Design review of a minibinder against a Novosphingobium GFA family protein

The starting design was a 92-residue, three-helix minibinder set against a GFA family protein from Novosphingobium sp. The structures and binding effects reported here, however plausible, are only computed predictions, not measurements.

Target sequence: MIAGREGGCDCGKVRYRFKAEPIVVKCCHCHACQRQAGSAFILNVLIEPDNLELLGEEPEAWILETASGKGQQNMRCPHCKVSVWSVYNMAGDGVYFVRGGTFDDTSKVEPNLHIFTESKLPWVEIPEGVEQFPQFYSGKDIKRAFGEEGAARFRVALGG

Starting design: MSRRIRELIEAFERIIRRAERLLARSRRNPRRRRRLRRALRRFRRMLRYLRRLADELDEDEQENPDVAAEAAFMVMNAEQTLEDIISFLDDN

Predicted complex (target, then binder):
Amino acid sequence: MIAGREGGCDCGKVRYRFKAEPIVVKCCHCHACQRQAGSAFILNVLIEPDNLELLGEEPEAWILETASGKGQQNMRCPHCKVSVWSVYNMAGDGVYFVRGGTFDDTSKVEPNLHIFTESKLPWVEIPEGVEQFPQFYSGKDIKRAFGEEGAARFRVALGG
Amino acid sequence: MSRRIRELIEAFERIIRRAERLLARSRRNPRRRRRLRRALRRFRRMLRYLRRLADELDEDEQENPDVAAEAAFMVMNAEQTLEDIISFLDDN
Repeated sequence: MIAGREGGCDCGKVRYRFKAEPIVVKCCHCHACQRQAGSAFILNVLIEPDNLELLGEEPEAWILETASGKGQQNMRCPHCKVSVWSVYNMAGDGVYFVRGGTFDDTSKVEPNLHIFTESKLPWVEIPEGVEQFPQFYSGKDIKRAFGEEGAARFRVALGG
Repeated sequence: MSRRIRELIEAFERIIRRAERLLARSRRNPRRRRRLRRALRRFRRMLRYLRRLADELDEDEQENPDVAAEAAFMVMNAEQTLEDIISFLDDN
């Protein structure tokens, strides 16, 4: 259960609270995510802005280039620079990609699915039974992988 | 066609052009060329599908959230696929 949980940056100035369960928790193993995070993957907890309550200072946008030219807004604490969420402009501003490592209790943030597993580092193990996709999931996979509510919320967020 | 759907299709077209330029610059990298050719075939099918969805919209319809969602989803897919290929280091 993620609803009601808090998180934030390292210095404590940027803080948030989830007001609902996430749309989905997804782990991306692509090489771009590895480089951007300096890690094995990026763990993203997707939520609508209206369901993410800001409790402290607003994060600051750092614009990263993307293949479409539309860009990614990497939202960082203006003081300690920790990335707390991203807005991928192609997906629109109706969904935030919150970094799962910024939750106060990260043990409660478990991926519903893994993408780009063909690029996964070989020493990373994915538990049996967890949805995996060598690259990106198809539209037909969304209802199963996100659940019925998450899938419906995602479509609304992308459509707006 | 709404402004958002048009912008998403244009973004998809930009992704394809970037993949085509990268393919042209990868003459001596057979693995990257294979991945790019496979991705381009898929991207072109996706773009044709998106264009058909957009063409079926009523001319006086200002926005269709279902088509916009499908377009955004497909652009996300293509963008992330190409970014993985771009960031991938070749085997030695």

The binder's third helix made most of the contacts, supported by the first. Binder F73 and M76 lay against a largely nonpolar target surface around F136, while E79 and E83 hydrogen-bonded to the target loop from T66 to S68. Farther along, binder D84, S87 and F88 gathered around target H31. Each variant was made from, and compared with, the best design at that point, called the parent sequence.

1. For E83L, the predicted change in binding was a decrease. Binder E83 had rested against target T66 and A67 and hydrogen-bonded to the A67 backbone, whereas leucine only grazed target A32. A hydrocarbon side chain cannot make that bond, which probably explained the loss.

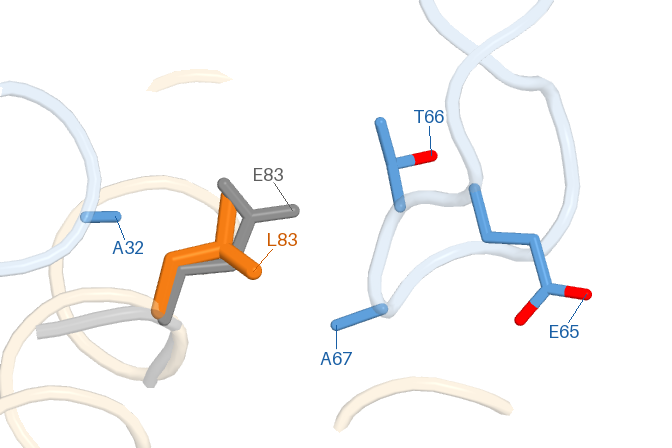
E83L near target A32, T66 and A67, with the old side chain gray, the new one orange and target residues blue. These views use one predicted model apiece and draw its polar contacts as dashes; only those that persist from model to model count as bonds in the text.

2. P65K and F88Y together made predicted binding stronger, and the variant became the parent sequence. In the third helix, lysine had less contact with target G159 than proline had, and in the binder's closing loop, tyrosine lay against target H31 as phenylalanine had. These contacts did not explain the gain, and neither change was tested alone.

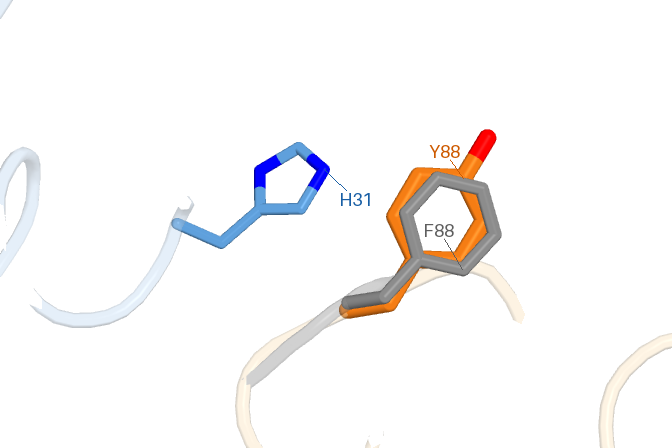
F88Y beside target H31.

3. With M76Y, predicted affinity diminished relative to the parent sequence. Binder M76 had touched target A91, F136, F154 and L158. Tyrosine kept the first two but exchanged the others for target Y88 and F97. Despite new hydrogen bonds elsewhere, the rigid ring seemed to suit this hollow less well than flexible methionine.

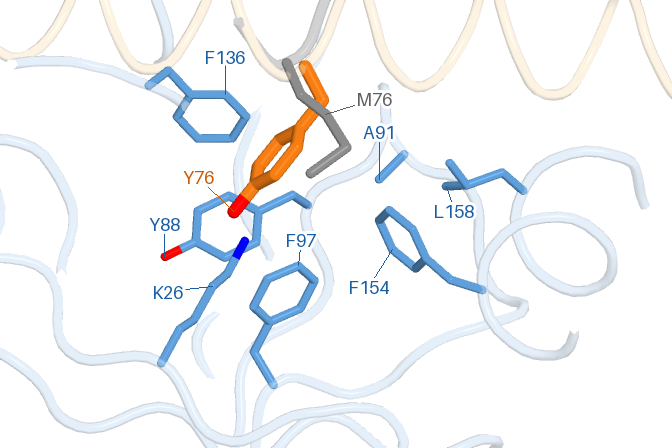
M76Y among target Y88, A91, F97, F136, F154 and L158.

4. The computed effect of A69E was a decrease in binding. Alanine, early in the third helix, had fitted against target R155 and L158. Glutamate formed a salt bridge with R155 but left L158, as did binder A72, and binder L8 lost target M90. The new charge pair apparently did not repay the lost nonpolar packing.

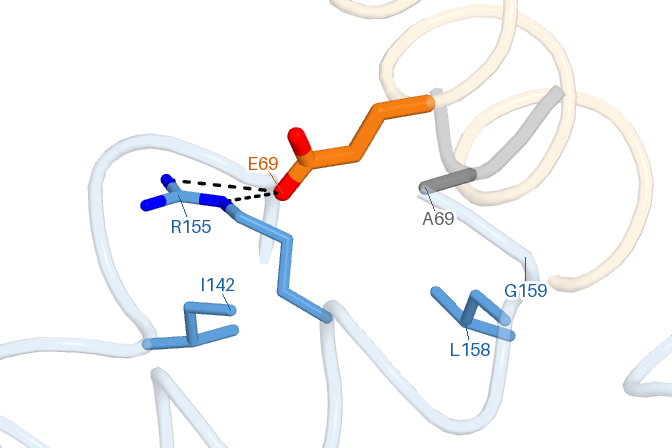
A69E beside target R155 and L158.

5. E79I made predicted binding much weaker. Binder E79 had hydrogen-bonded to target T66 and to both the side chain and backbone of S68. Isoleucine can make none of those bonds, and the variant could not be placed reliably on the target, suggesting that they helped anchor the helix.

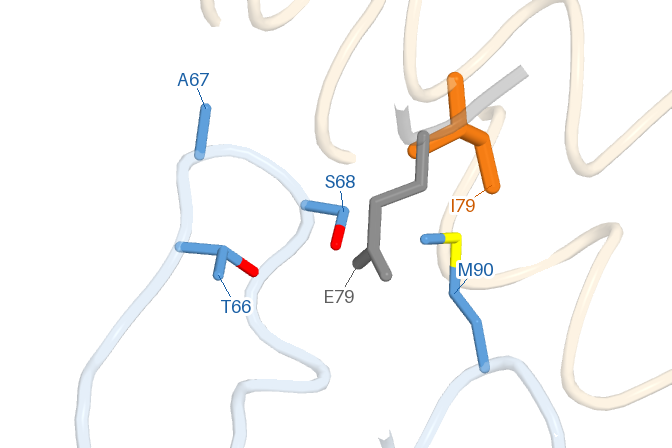
E79I near target T66, A67, S68 and M90.

6. With F73D, predicted affinity stayed about the same, and the parent sequence was kept. Phenylalanine had covered target F136 through G139 and I142. Aspartate touched only Y137, with a hydrogen bond, and binder M76 lost target F136 and F154. The new bond may have compensated, but the contacts did not readily explain why losing so much packing cost so little.

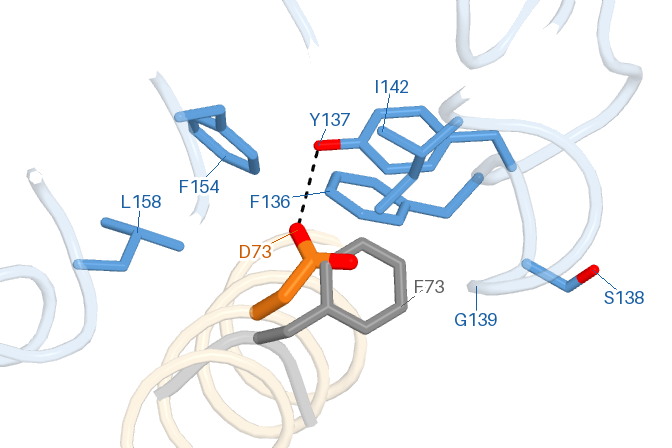
F73D near target F136, Y137, S138, G139 and I142.

7. For A72K, the modelled result was a decrease in binding. Like alanine, lysine touched target L158, and it added a hydrogen bond to that residue's backbone. However, binder R4 lost its own bond there, L8 lost target M90 and M76 lost target F154. The longer side chain probably crowded its neighbors.

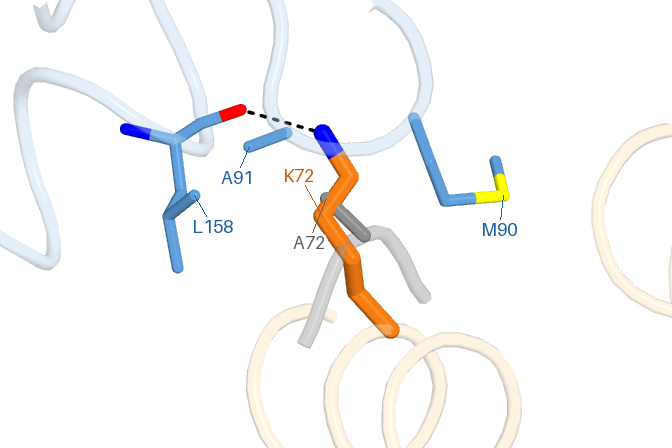
A72K beside target M90, A91 and L158.

8. M76K made predicted binding weaker. Lysine gave up all of methionine's partners and touched only target Y88. Although similarly long and flexible, it ends in a charge, which was probably unwelcome among nonpolar residues and near target K26.

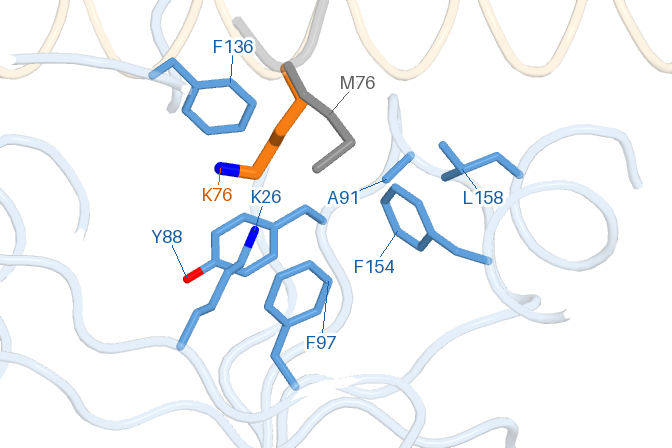
M76K among target K26, Y88, A91, F136, F154 and L158.

9. With E79H and E83Y together, predicted affinity fell far below that of the parent sequence. Both glutamates that had bonded to the target's T66 to S68 loop became rings, and no dependable binding arrangement emerged. Losing those bonds was a plausible cause, though the two changes could not be separated.

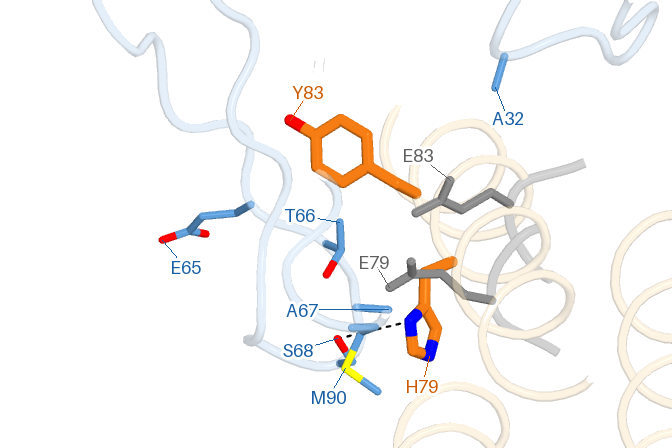
E79H and E83Y near target T66, A67 and S68.

10. The predicted effect of F73H was a decrease in binding. Histidine kept most of phenylalanine's partners and added a hydrogen bond to the backbone of target Y137, while binder L8 lost target M90 and E79 lost target A67. Since aspartate had been tolerated here, polarity alone could not account for the result, and the contacts left it unexplained.

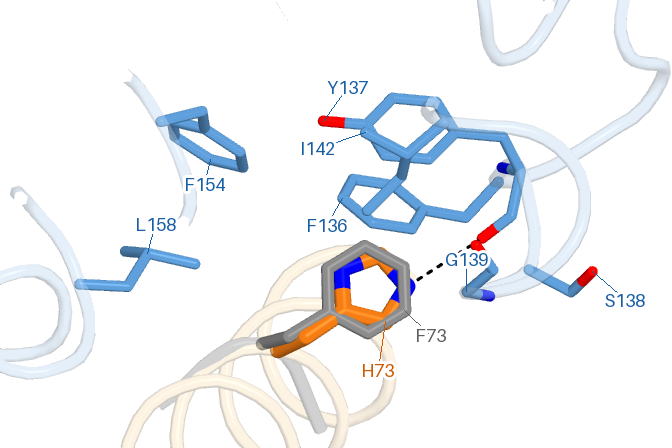
F73H near target F136, Y137, S138 and I142.

11. Q80F made predicted binding stronger, and this variant became the parent sequence. Glutamine, midway along the third helix, had been resting on target F116. Phenylalanine reached target Y88, M90, F116 and F136, probably filling a largely aromatic pocket that the polar side chain had left underused. Binder E7 also gained a salt bridge with target K70, although M76 lost target A91 and L158.

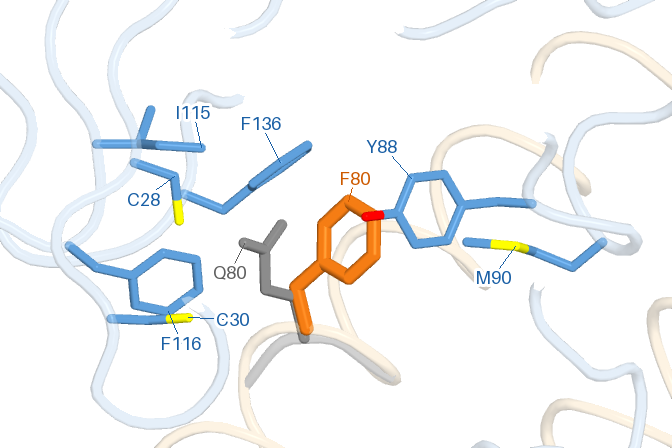
Q80F among target Y88, M90, F116 and F136.

12. With R14H and E79Q together, predicted affinity was roughly retained, and the parent sequence stood. In the first helix, histidine touched target S68 but lacked arginine's bond to its backbone, and the salt bridge from binder E7 to target K70 disappeared. Glutamine preserved glutamate's hydrogen bonds to target T66 and S68, suggesting that shape and bonding mattered more than charge at position 79.

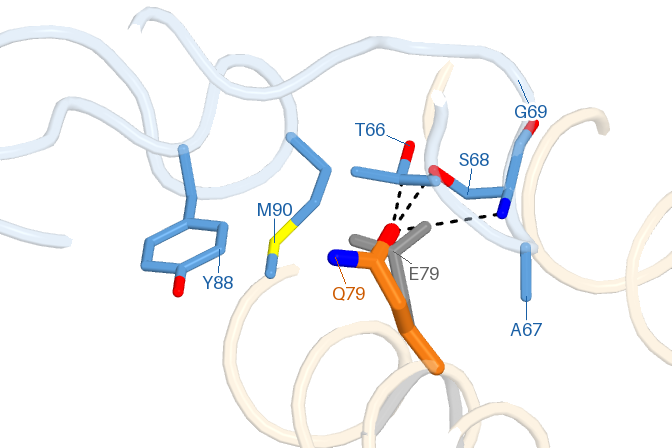
E79Q beside target T66, S68 and M90.

13. For D66H with E79Y, the computed outcome was a large decrease in binding. Binder D66 had only brushed target R155, and histidine found no lasting partner. Tyrosine at 79 still bonded to target T66 but no longer to S68, and the binder shifted, losing first-helix contacts with target K70 and A91. This fitted a need for glutamate-like geometry at 79, though a contribution from D66H could not be excluded.

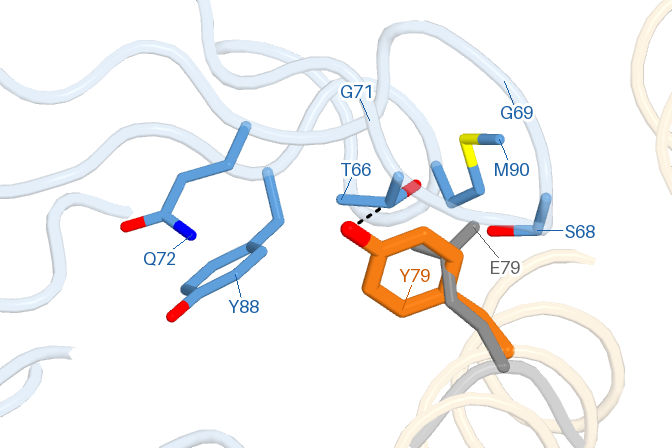
E79Y near target T66, S68, G71 and M90.

14. A11K and A72L together made predicted binding much weaker. Binder A11 had sat against target K70, where lysine brought a like charge and held no contact. Leucine at 72 kept target L158 and reached M90, but the binder moved, and its R4, E7 and L8 lost contacts. Either larger side chain may have spoiled a close fit.

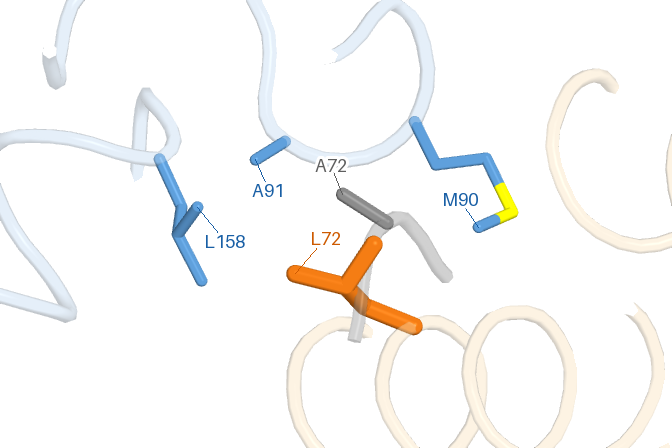
A72L beside target M90, A91 and L158.

15. With E79R, predicted affinity diminished sharply from the parent sequence, and the binder's placement became uncertain. Glutamate had been accepting hydrogen bonds from target T66 and S68. Arginine is longer and a donor, so it probably could not take over that role.

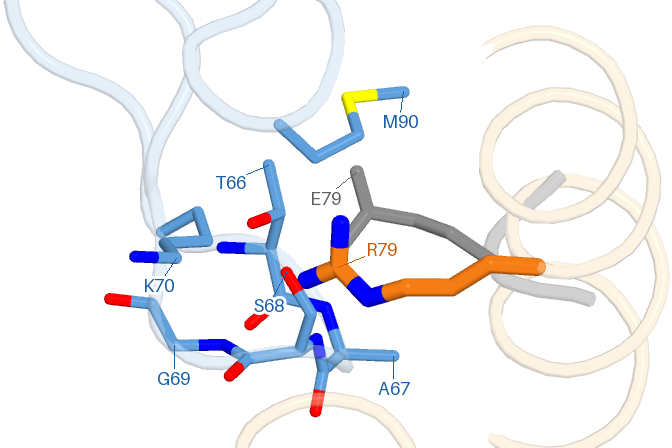
E79R, laid onto the earlier design's pose, near target T66, S68, K70 and M90.

16. For M76Y, now tried alongside binder F80, the predicted result was a large decrease in binding. Tyrosine kept target F136 and F154, reached F97 and hydrogen-bonded to K26, but gave up methionine's contact with M90. Binder F73 also lost target F154. The ring again seemed a poor fit, perhaps more so with F80 occupying space one helical turn away.

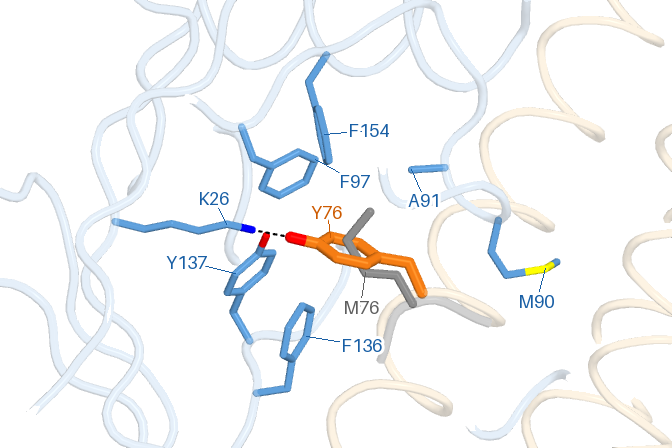
M76Y among target K26, M90, F97, F136 and F154.

17. D84I and S87R together made predicted binding weaker. At the end of the third helix, isoleucine kept aspartate's packing on target C30 and F116 but lost its hydrogen bonds to the H31 backbone and S119. Arginine held none of serine's contacts with target H31, A32 and R35. Either loss could have been responsible.

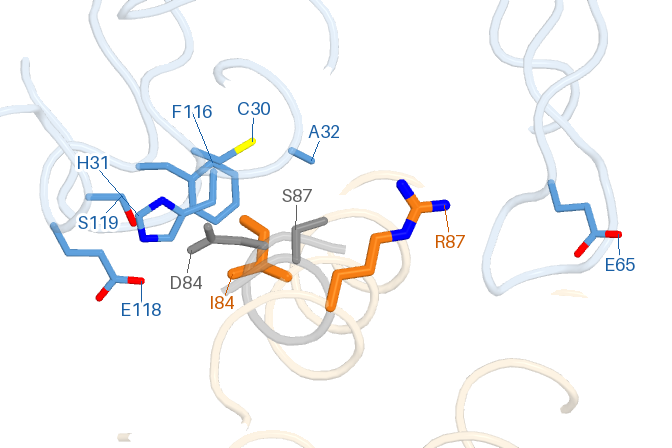
D84I and S87R near target C30, H31, A32, F116 and S119.

18. With D84N, predicted affinity was essentially unchanged, and the parent sequence remained. Asparagine preserved the hydrogen bonds to target H31 and S119 and removed a like charge near target E118. Binder R35, however, lost its salt bridge with E118, which may have offset any relief.

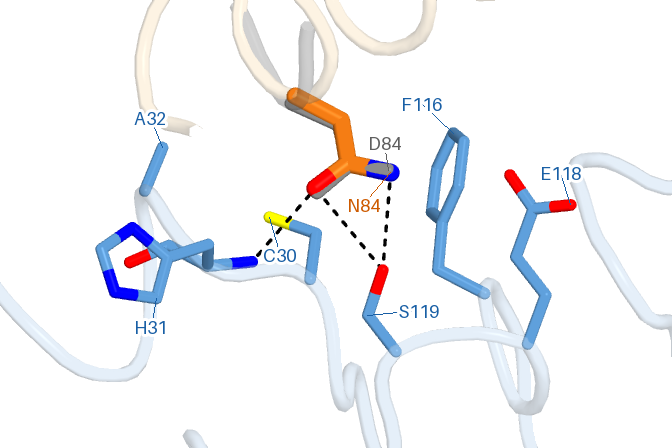
D84N near target H31, F116, E118 and S119.

The best design overall was variant 11, carrying P65K, F88Y and Q80F. It was predicted to bind far better than the starting design, with a confidently modelled interface.

Final design: MSRRIRELIEAFERIIRRAERLLARSRRNPRRRRRLRRALRRFRRMLRYLRRLADELDEDEQENKDVAAEAAFMVMNAEFTLEDIISYLDDN

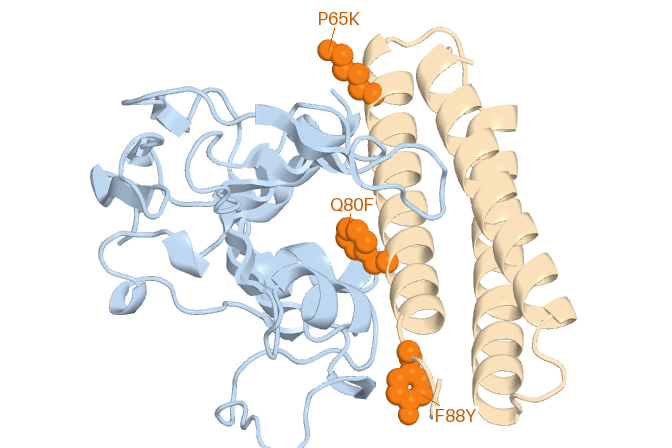
The final complex, with the target pale blue, the binder pale orange and the side chains that differ from the start as orange spheres.

The predictions favored a third helix that paired nonpolar packing with well-placed hydrogen bonds. They preferred phenylalanine at binder position 80, against target Y88, M90, F116 and F136, and methionine over tyrosine or lysine at 76. Position 79 appeared the most demanding, calling for glutamate, or possibly glutamine, to bond with target T66 and S68. Every variant with isoleucine, histidine, tyrosine or arginine there fared much worse. Glutamate was favored over leucine at 83, and either aspartate or asparagine served at 84, facing target H31 and S119.

Alanine was favored at binder positions 69 and 72 and, less certainly, at 11, as was serine at 87. Position 73 gave no simple rule, with phenylalanine and aspartate comparable and histidine worse. Binder K65 and Y88 were supported only as a pair. Above all, the predictions argued against adding bulk or charge at close-fitting sites, where a new hydrogen bond or salt bridge repeatedly failed to make up for the packing it displaced.